# Mutating a nanobody against TrmB

The nanobody covered a largely helical surface of TrmB, a sugar-specific transcriptional regulator from Halobacteria. Leucines and a tyrosine lay at its center, with exposed backbone and a glutamate to one side. All structures and effects on binding described here came from computational prediction, and none was measured in a laboratory.

Target sequence: MQRPIQSNSPSGTGLSTMPADLESPRAKLVYLYLSTQGDASITDLQNGLEMKKLSLYSILGTLRERGLVDQDAERYRIA

Starting nanobody: DVQLQASGGGSVQAGGSLRLSCVASQNLRNFITFGWYRQVPGSQRERVALILEDVTDYAGSVEGRFTISRDNAKNSIYLQMNNLKPEDSAVYYCRAGGPRSYWGQGTQVTVSS

Folding the sequences together gives this model.
């Protein structure tokens, strides 16, 4: 009988659970903006958070790599 | 119509404290982000602090000295500024953001050595 490998996954519920998984305040801001707005384009994020597009692409790439954000065409949303 | 009224500026000696207030004409829940910005003549406006829900972000030059907060019951956003330095002298503006951005008028902060 084999025991599954225990993963160290965060508990994904409650009002602020996802910010505890992110080390960067800017990454937390991007995540929370998407969770509040629904979905958003890069321009919406730039205007709402006043972050440069290069920074947003880097943050969104990291969030997508972690499975926290999905991208559909040019819009981003919480996964 | 959205209006933001910033206040609380003034003159203070270096090392002192000031608290800026920004009162919105609408419920704060109508917006997504809130921020404080500052500008000296001849320079671009600089973001000093941003808040979304309970998450904050600060410019490196004010980290540990300034605190942004909000009070939804009073439709107000605050900037507590401690250990002020002459380089903090500027006109400070509040902003409410989301699909559209709204700016307050400025309040002058002057820090003398």
């Amino acid at each position: 009988m084999q025991r599954p490998i225990q993963s160290n996954s965060p508990s994904g519920t409650g009002l602020s659970t996802m910010p505890a998984d992110l080390e960067s305040p800017r990454a937390k801001l991007v995540y929370l903006y998407l969770s509040t707005q629904g979905d958003a384009s890069i321009t919406d994020l730039q205007n709402g958070l006043e972050m440069k597009k290069l920074s947003l692409y880097s943050i969104l790439g990291t969030l997508r790599e972690r499975g926290l954000v999905d991208q559909d065409a040019e819009r981003y949303r919480i996964a | 119509d959205v209006q933001l009224q910033a206040s609380g500026g003034g003159s203070v000696q270096a090392g002192g404290s000031l608290r800026l207030s920004c009162v919105a004409s609408q419920n704060l829940r109508n917006f997504i982000t809130f921020g404080w910005y500052r500008q000296v003549p001849g320079s671009q406006r600089e973001r000093v602090a941003l808040i979304l829900e309970d998450v904050t972000d600060y410019a490196g030059s004010v980290e540990g000295r300034f605190t942004i907060s909000r009070d939804n019951a009073k439709n107000s956003i605050y900037l507590q500024m401690n250990n002020l330095k002459p380089e903090d002298s500027a006109v400070y503006y509040c902003r409410a953001g989301g699909p559209r951005s709204y700016w307050g008028q400025g309040t002058q902060v002057t820090v003398s050595s």

Numbering is sequential along each chain rather than by antibody convention. Initially, binder CDR2 covered target L29 and L32, CDR1 met target Y33, and CDR3 and the framework held target E50. Each round mutated the best design so far and was compared with it.

## Round 1: T33->F, T56->V, P99->Q

In CDR1, T33 packed against target Y33 and hydrogen-bonded to the target G48 backbone. T56 in CDR2 grazed target P25, while P99 in CDR3 brushed target Y33 and Q37. The variant was predicted to bind worse, with no reliable pose. Phenylalanine may have been too bulky, but the three effects could not be separated.

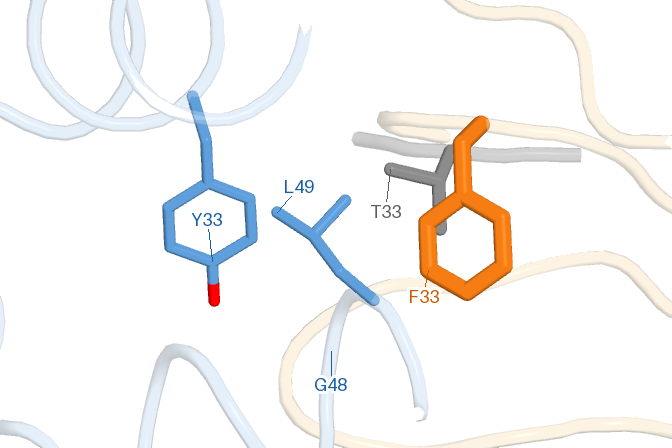
T33->F beside target Y33, G48 and L49, with the old side chain gray, the new one orange and target residues blue. Dashes in these pictures mark polar contacts in a single prediction; the text follows the consensus of the predictions, so the two can differ.

## Round 2: E53->N, R95->S

E53 in CDR2 scarcely reached target T36. R95 in CDR3 formed a salt bridge with target E50 and a hydrogen bond to the target N47 backbone. Predicted affinity fell, and the placement became uncertain. Serine lacks arginine's charge and reach, making it the likelier culprit.

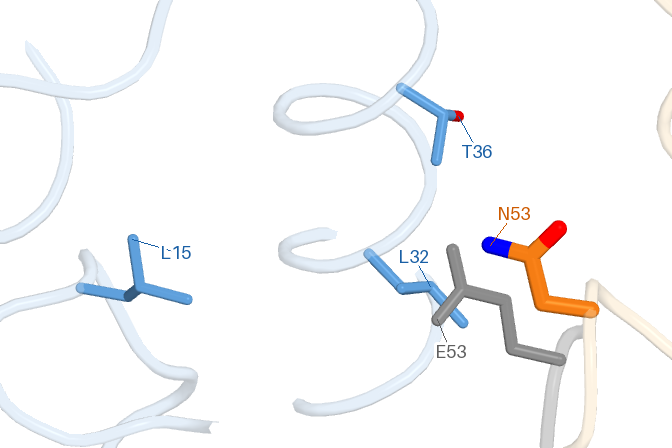
E53->N near target L15, L32 and T36.

## Round 3: V55->L, D57->V

Both CDR2 residues rested on target L29, with V55 also meeting target L32 and D57 meeting target P25. The pair ranked worse and yielded no dependable complex. Extra hydrophobicity was apparently not enough, though either mutation could have been responsible.

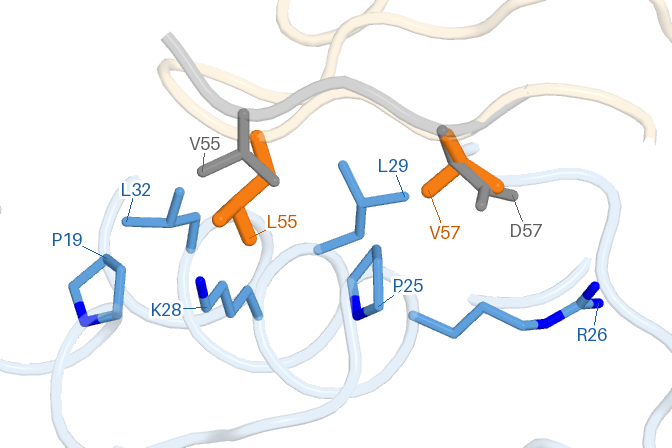
V55->L and D57->V overlaid on the earlier pose, near target P25, R26, L29 and L32.

## Round 4: T33->H

Threonine 33 sat between target Y33 and the G48 backbone. Histidine was computed to be unfavorable, leaving the pose unresolved. As with phenylalanine, a ring probably needed more room than this site offered.

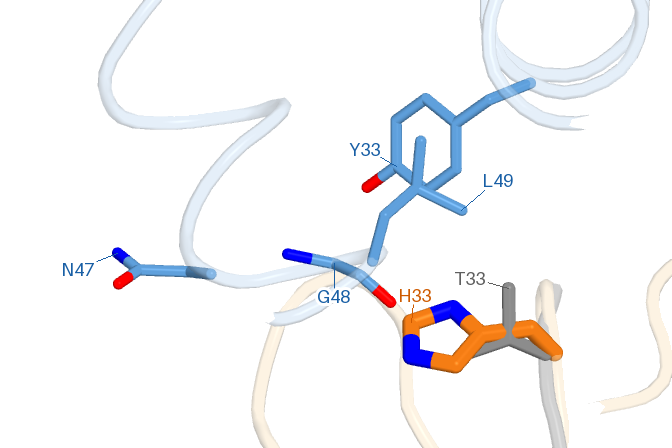
T33->H overlaid on the earlier pose, near target Y33, N47, G48 and L49.

## Round 5: E53->Q, T56->R, S101->N

All three residues were peripheral: E53 grazed target T36, T56 target P25, and S101 in CDR3 target N47. The modelled interface improved, and this became the best design so far. Q53 now packed against target L32, while R56 and N101 remained marginal. A neutral amide may settle beside leucine more easily than a carboxylate, but the gain belonged to the trio.

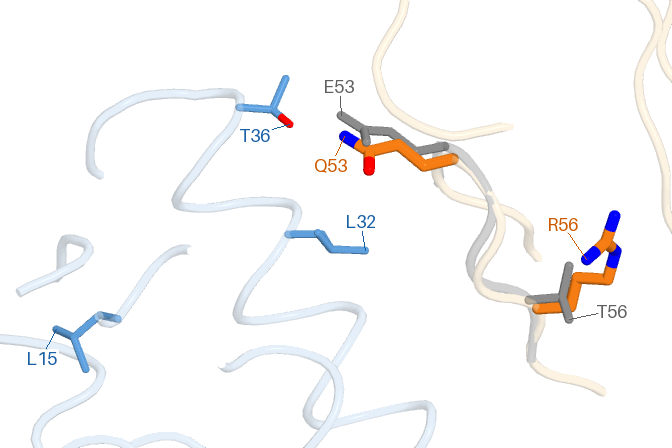
E53->Q and T56->R, with target L15, L32 and T36.

## Round 6: P99->M

Proline 99 made only glancing contact with target Y33 and Q37. With methionine, the design ranked worse. M99 brushed only Q37, and binder I32 lost its packing against target T36. Proline's rigidity may have helped position the neighboring loops.

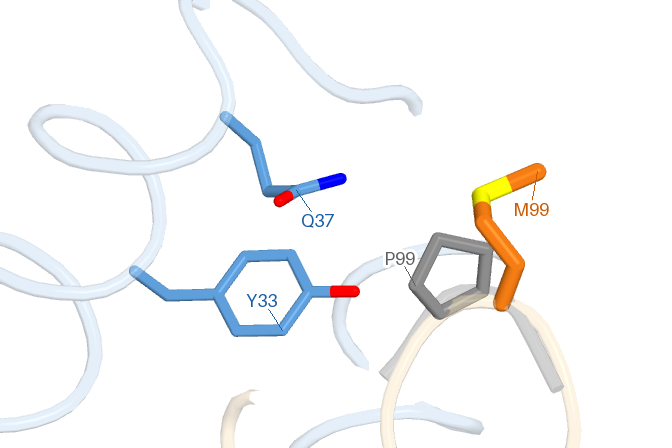
P99->M beside target Y33 and Q37.

## Round 7: V55->D

V55 now lay against target K28, L29 and L32. Predicted affinity fell sharply, and no credible pose emerged. Despite the nearby lysine, burying a carboxylate against two leucines was probably too costly.

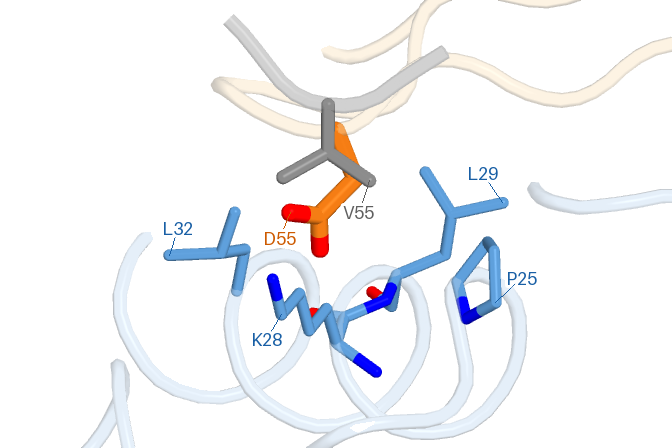
V55->D overlaid on the earlier pose, near target P25, K28, L29 and L32.

## Round 8: I32->P, R56->K, R100->N

I32 in CDR1 packed against target Y33, T36 and Q37. R56 grazed target P25, and R100 in CDR3 had no consistent partner. The modelled interface deteriorated. P32 kept Y33 and Q37 but lost T36, while the other two positions gained nothing. Proline's shorter reach was a plausible, unisolated cause.

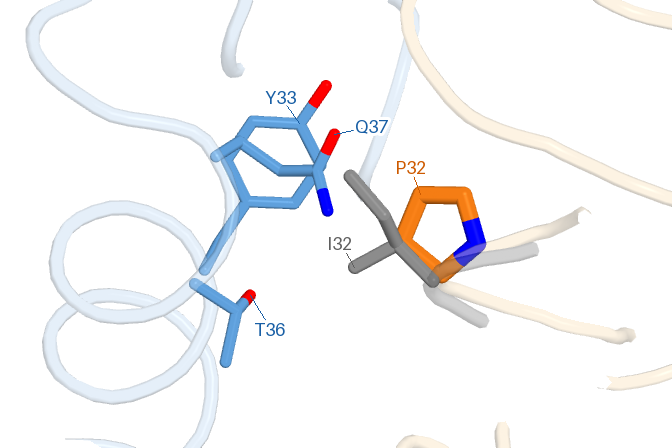
I32->P beside target Y33, T36 and Q37.

## Round 9: T33->S

This mutation removed a methyl group from the threonine contacting target Y33 and G48. It was predicted to bind worse. S33 retained the backbone hydrogen bond but no longer packed against Y33, and binder I32 lost target T36. The branched shape seemed to supply something the hydroxyl alone could not.

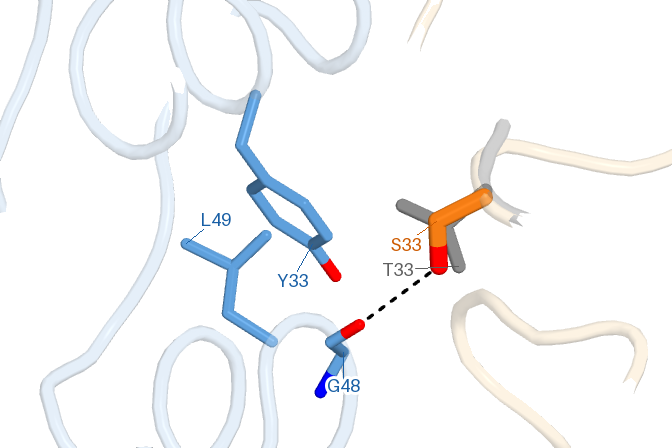
T33->S near target Y33, G48 and L49.

## Round 10: R56->L, D57->R, N101->A

R56 and N101 lightly touched target P25 and N47, respectively. D57 packed against target L29 and formed a salt bridge with target R26. The combination ranked far worse, with no trustworthy placement. Arginine at 57 could have repelled R26, although the other mutations may have contributed.

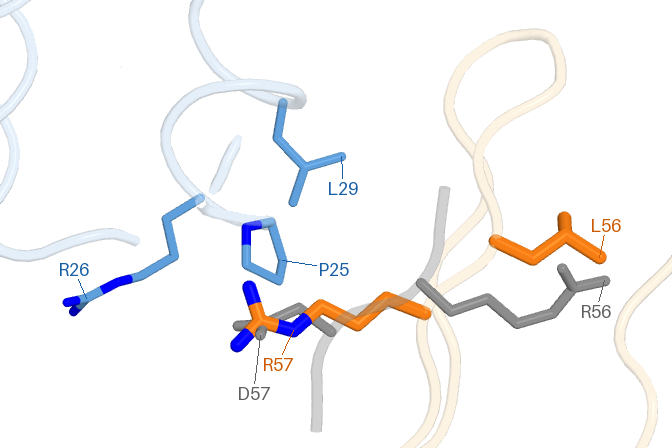
D57->R and R56->L near target P25, R26 and L29.

## Round 11: V55->L, G98->P, N101->L

V55 covered target K28, L29 and L32. In CDR3, G98 skimmed target Y33 and G48, and N101 skimmed target N47. Together the mutations were computed to be strongly unfavorable, and the pose was undetermined. Proline might have distorted CDR3, but leucine at 55 had also featured in an earlier setback.

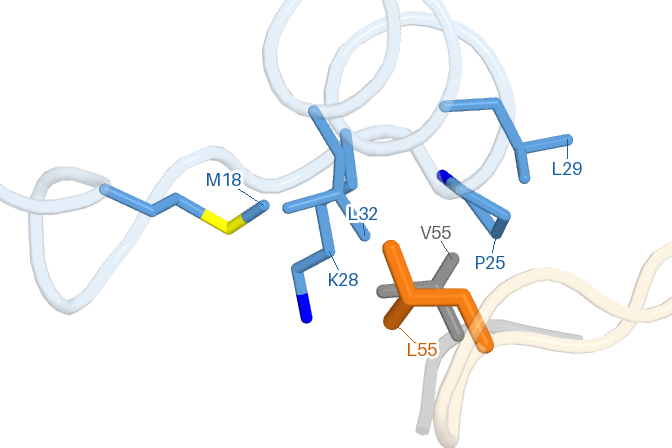
V55->L among target M18, P25, K28, L29 and L32.

## Round 12: V55->I, R95->N

V55 sat on the same patch, while R95 engaged target E50 and the backbone of target N47 and G48. Predicted affinity dropped steeply, without a convincing complex. Isoleucine was a conservative substitution, so suspicion fell mainly on losing the arginine.

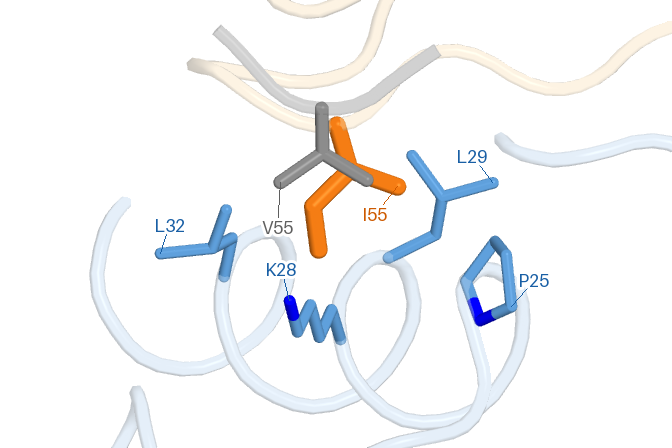
V55->I overlaid on the earlier pose, near target P25, K28, L29 and L32.

## Round 13: P99->Y

Here tyrosine replaced the proline bordering target Y33 and Q37. The design ranked far worse and could not be placed reliably. The proline's faint contacts did not explain so large an effect; loop shape or crowding might.

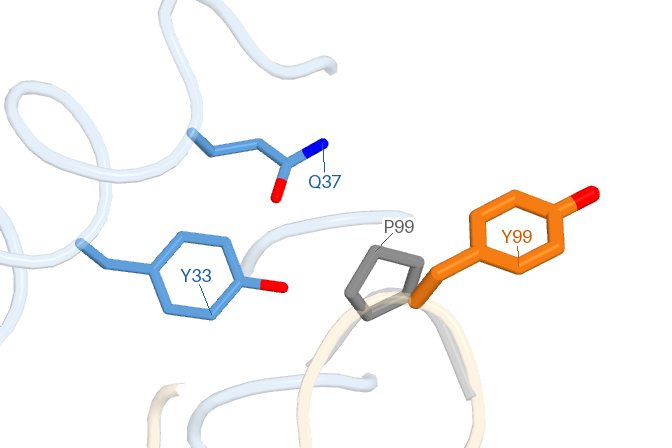
P99->Y overlaid on the earlier pose, beside target Y33 and Q37.

## Round 14: V55->Y

An aromatic ring replaced the valine lying on target K28, L29 and L32. This variant was predicted to bind better and was carried forward. Y55 kept those contacts and reached target L15, and binder Q53 gained a hydrogen bond to target T36. Target R26 lost both its salt bridge with binder D57 and its proximity to the like-charged binder R47. The broad ring probably covered the patch more fully.

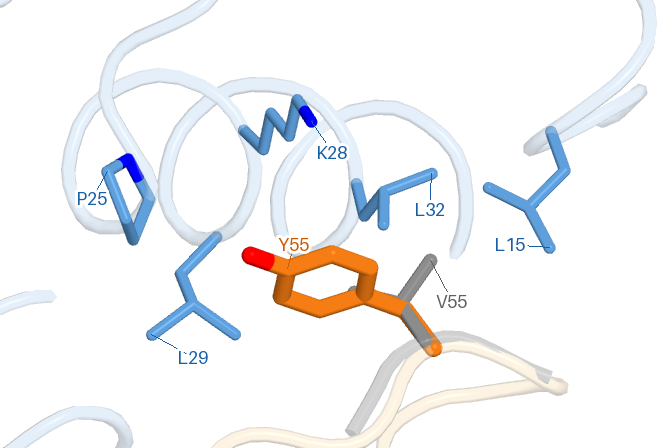
V55->Y, with the old binder overlaid on the new pose, near target L15, P25, K28, L29 and L32.

## Round 15: T33->V, L52->I

T33 at this stage packed against target Y33 without its earlier hydrogen bond, and L52 in CDR2 covered target L29, L32 and Y33. Predicted affinity rose substantially, making this the best design so far. I52 kept the same partners, and V33 merely grazed target G48, so the contacts did not explain the gain. Valine preserved threonine's shape and isoleucine may have fitted more snugly, but neither was tried alone.

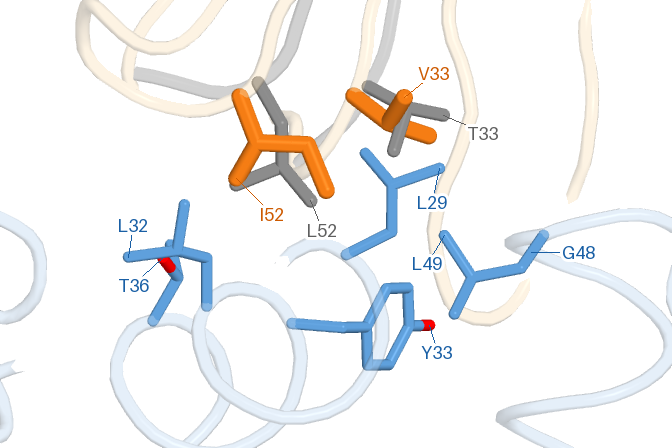
L52->I and T33->V near target L29, L32, Y33, T36, G48 and L49.

## Round 16: Y55->R, P99->N

Y55 lay across target K28, L29 and L32, while P99 still brushed target Y33 and Q37. The modelled interface deteriorated markedly, leaving no clear pose. Either mutation could have sufficed: one put positive charge beside K28, and the other removed a backbone constraint.

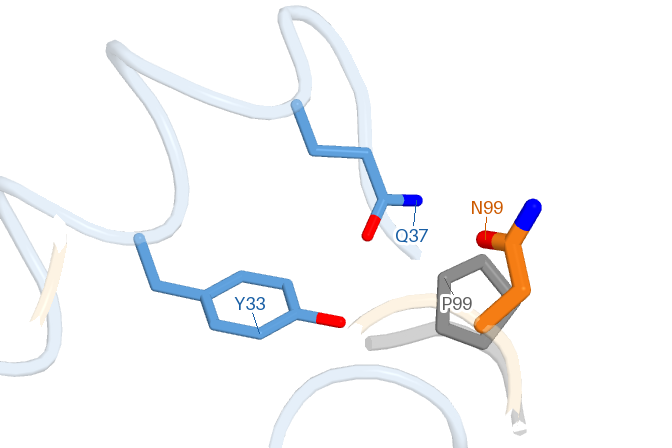
P99->N overlaid on the earlier pose, beside target Y33 and Q37.

## Round 17: P99->G

Glycine removed the ring that grazed target Y33 and Q37. The result ranked worse, with G99 only skimming Y33. Since small and large replacements both fared poorly, proline's rigidity seemed a better explanation than size alone.

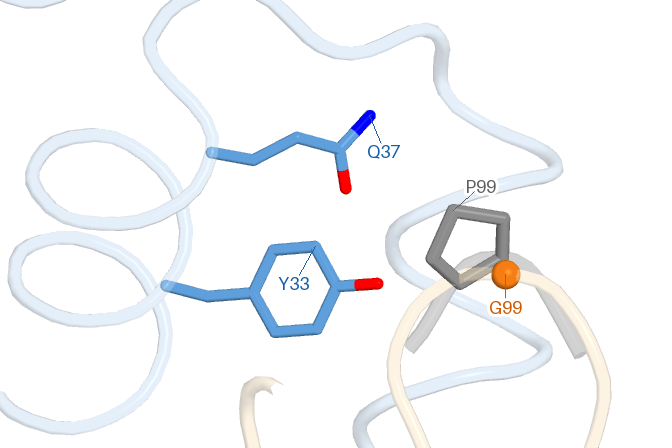
P99->G beside target Y33 and Q37.

## Round 18: G98->M

The backbone of G98 now hydrogen-bonded to target Y33. Methionine was predicted to bind far worse, and no reliable pose remained. A side chain probably obstructed this close approach or disfavored the loop's conformation.

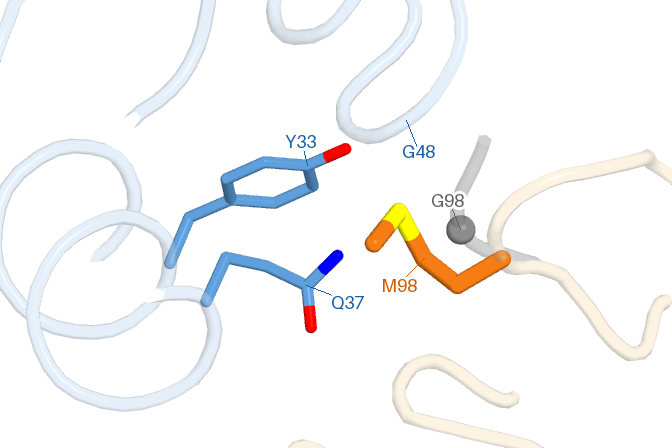
G98->M near target Y33, Q37 and G48.

## What the target wants from a binder

The best design overall came from round 15 and carried T33->V, L52->I, E53->Q, V55->Y, T56->R and S101->N. It ranked far better than the start, with a confidently predicted interface.

Final nanobody: DVQLQASGGGSVQAGGSLRLSCVASQNLRNFIVFGWYRQVPGSQRERVALIIQDYRDYAGSVEGRFTISRDNAKNSIYLQMNNLKPEDSAVYYCRAGGPRNYWGQGTQVTVSS

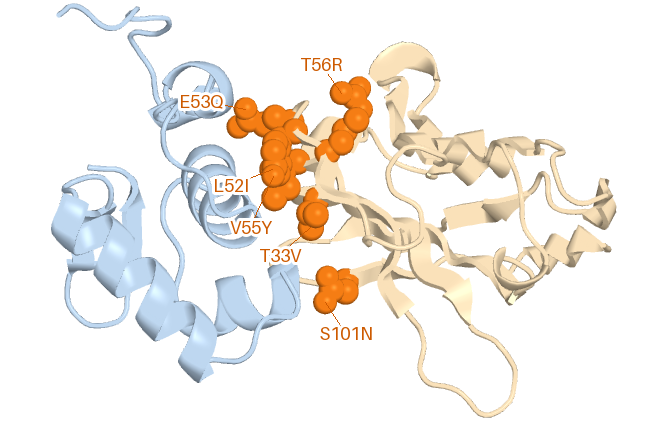
The final complex, with target pale blue, binder pale orange and mutated side chains as orange spheres.

The predictions favored hydrophobic cover for the target's central helix. Binder L50, I52 and Y55 shared target L29, with the latter two also covering L32, while binder I32 packed against target Y33, T36 and Q37. A compact, branched residue suited binder position 33.

Around this core, they favored polar partners. Binder Q53 hydrogen-bonded to target S35, T36 and the backbone of G14 and L15. Binder R47, R95 and Y37 held target E50, while R95 and N101 bonded to the target backbone at N47.

The predictions argued against rings or serine at binder position 33, charge at 55, and replacing G98 or P99. They also favored keeping R95 and D57, although those were only ever changed alongside other residues.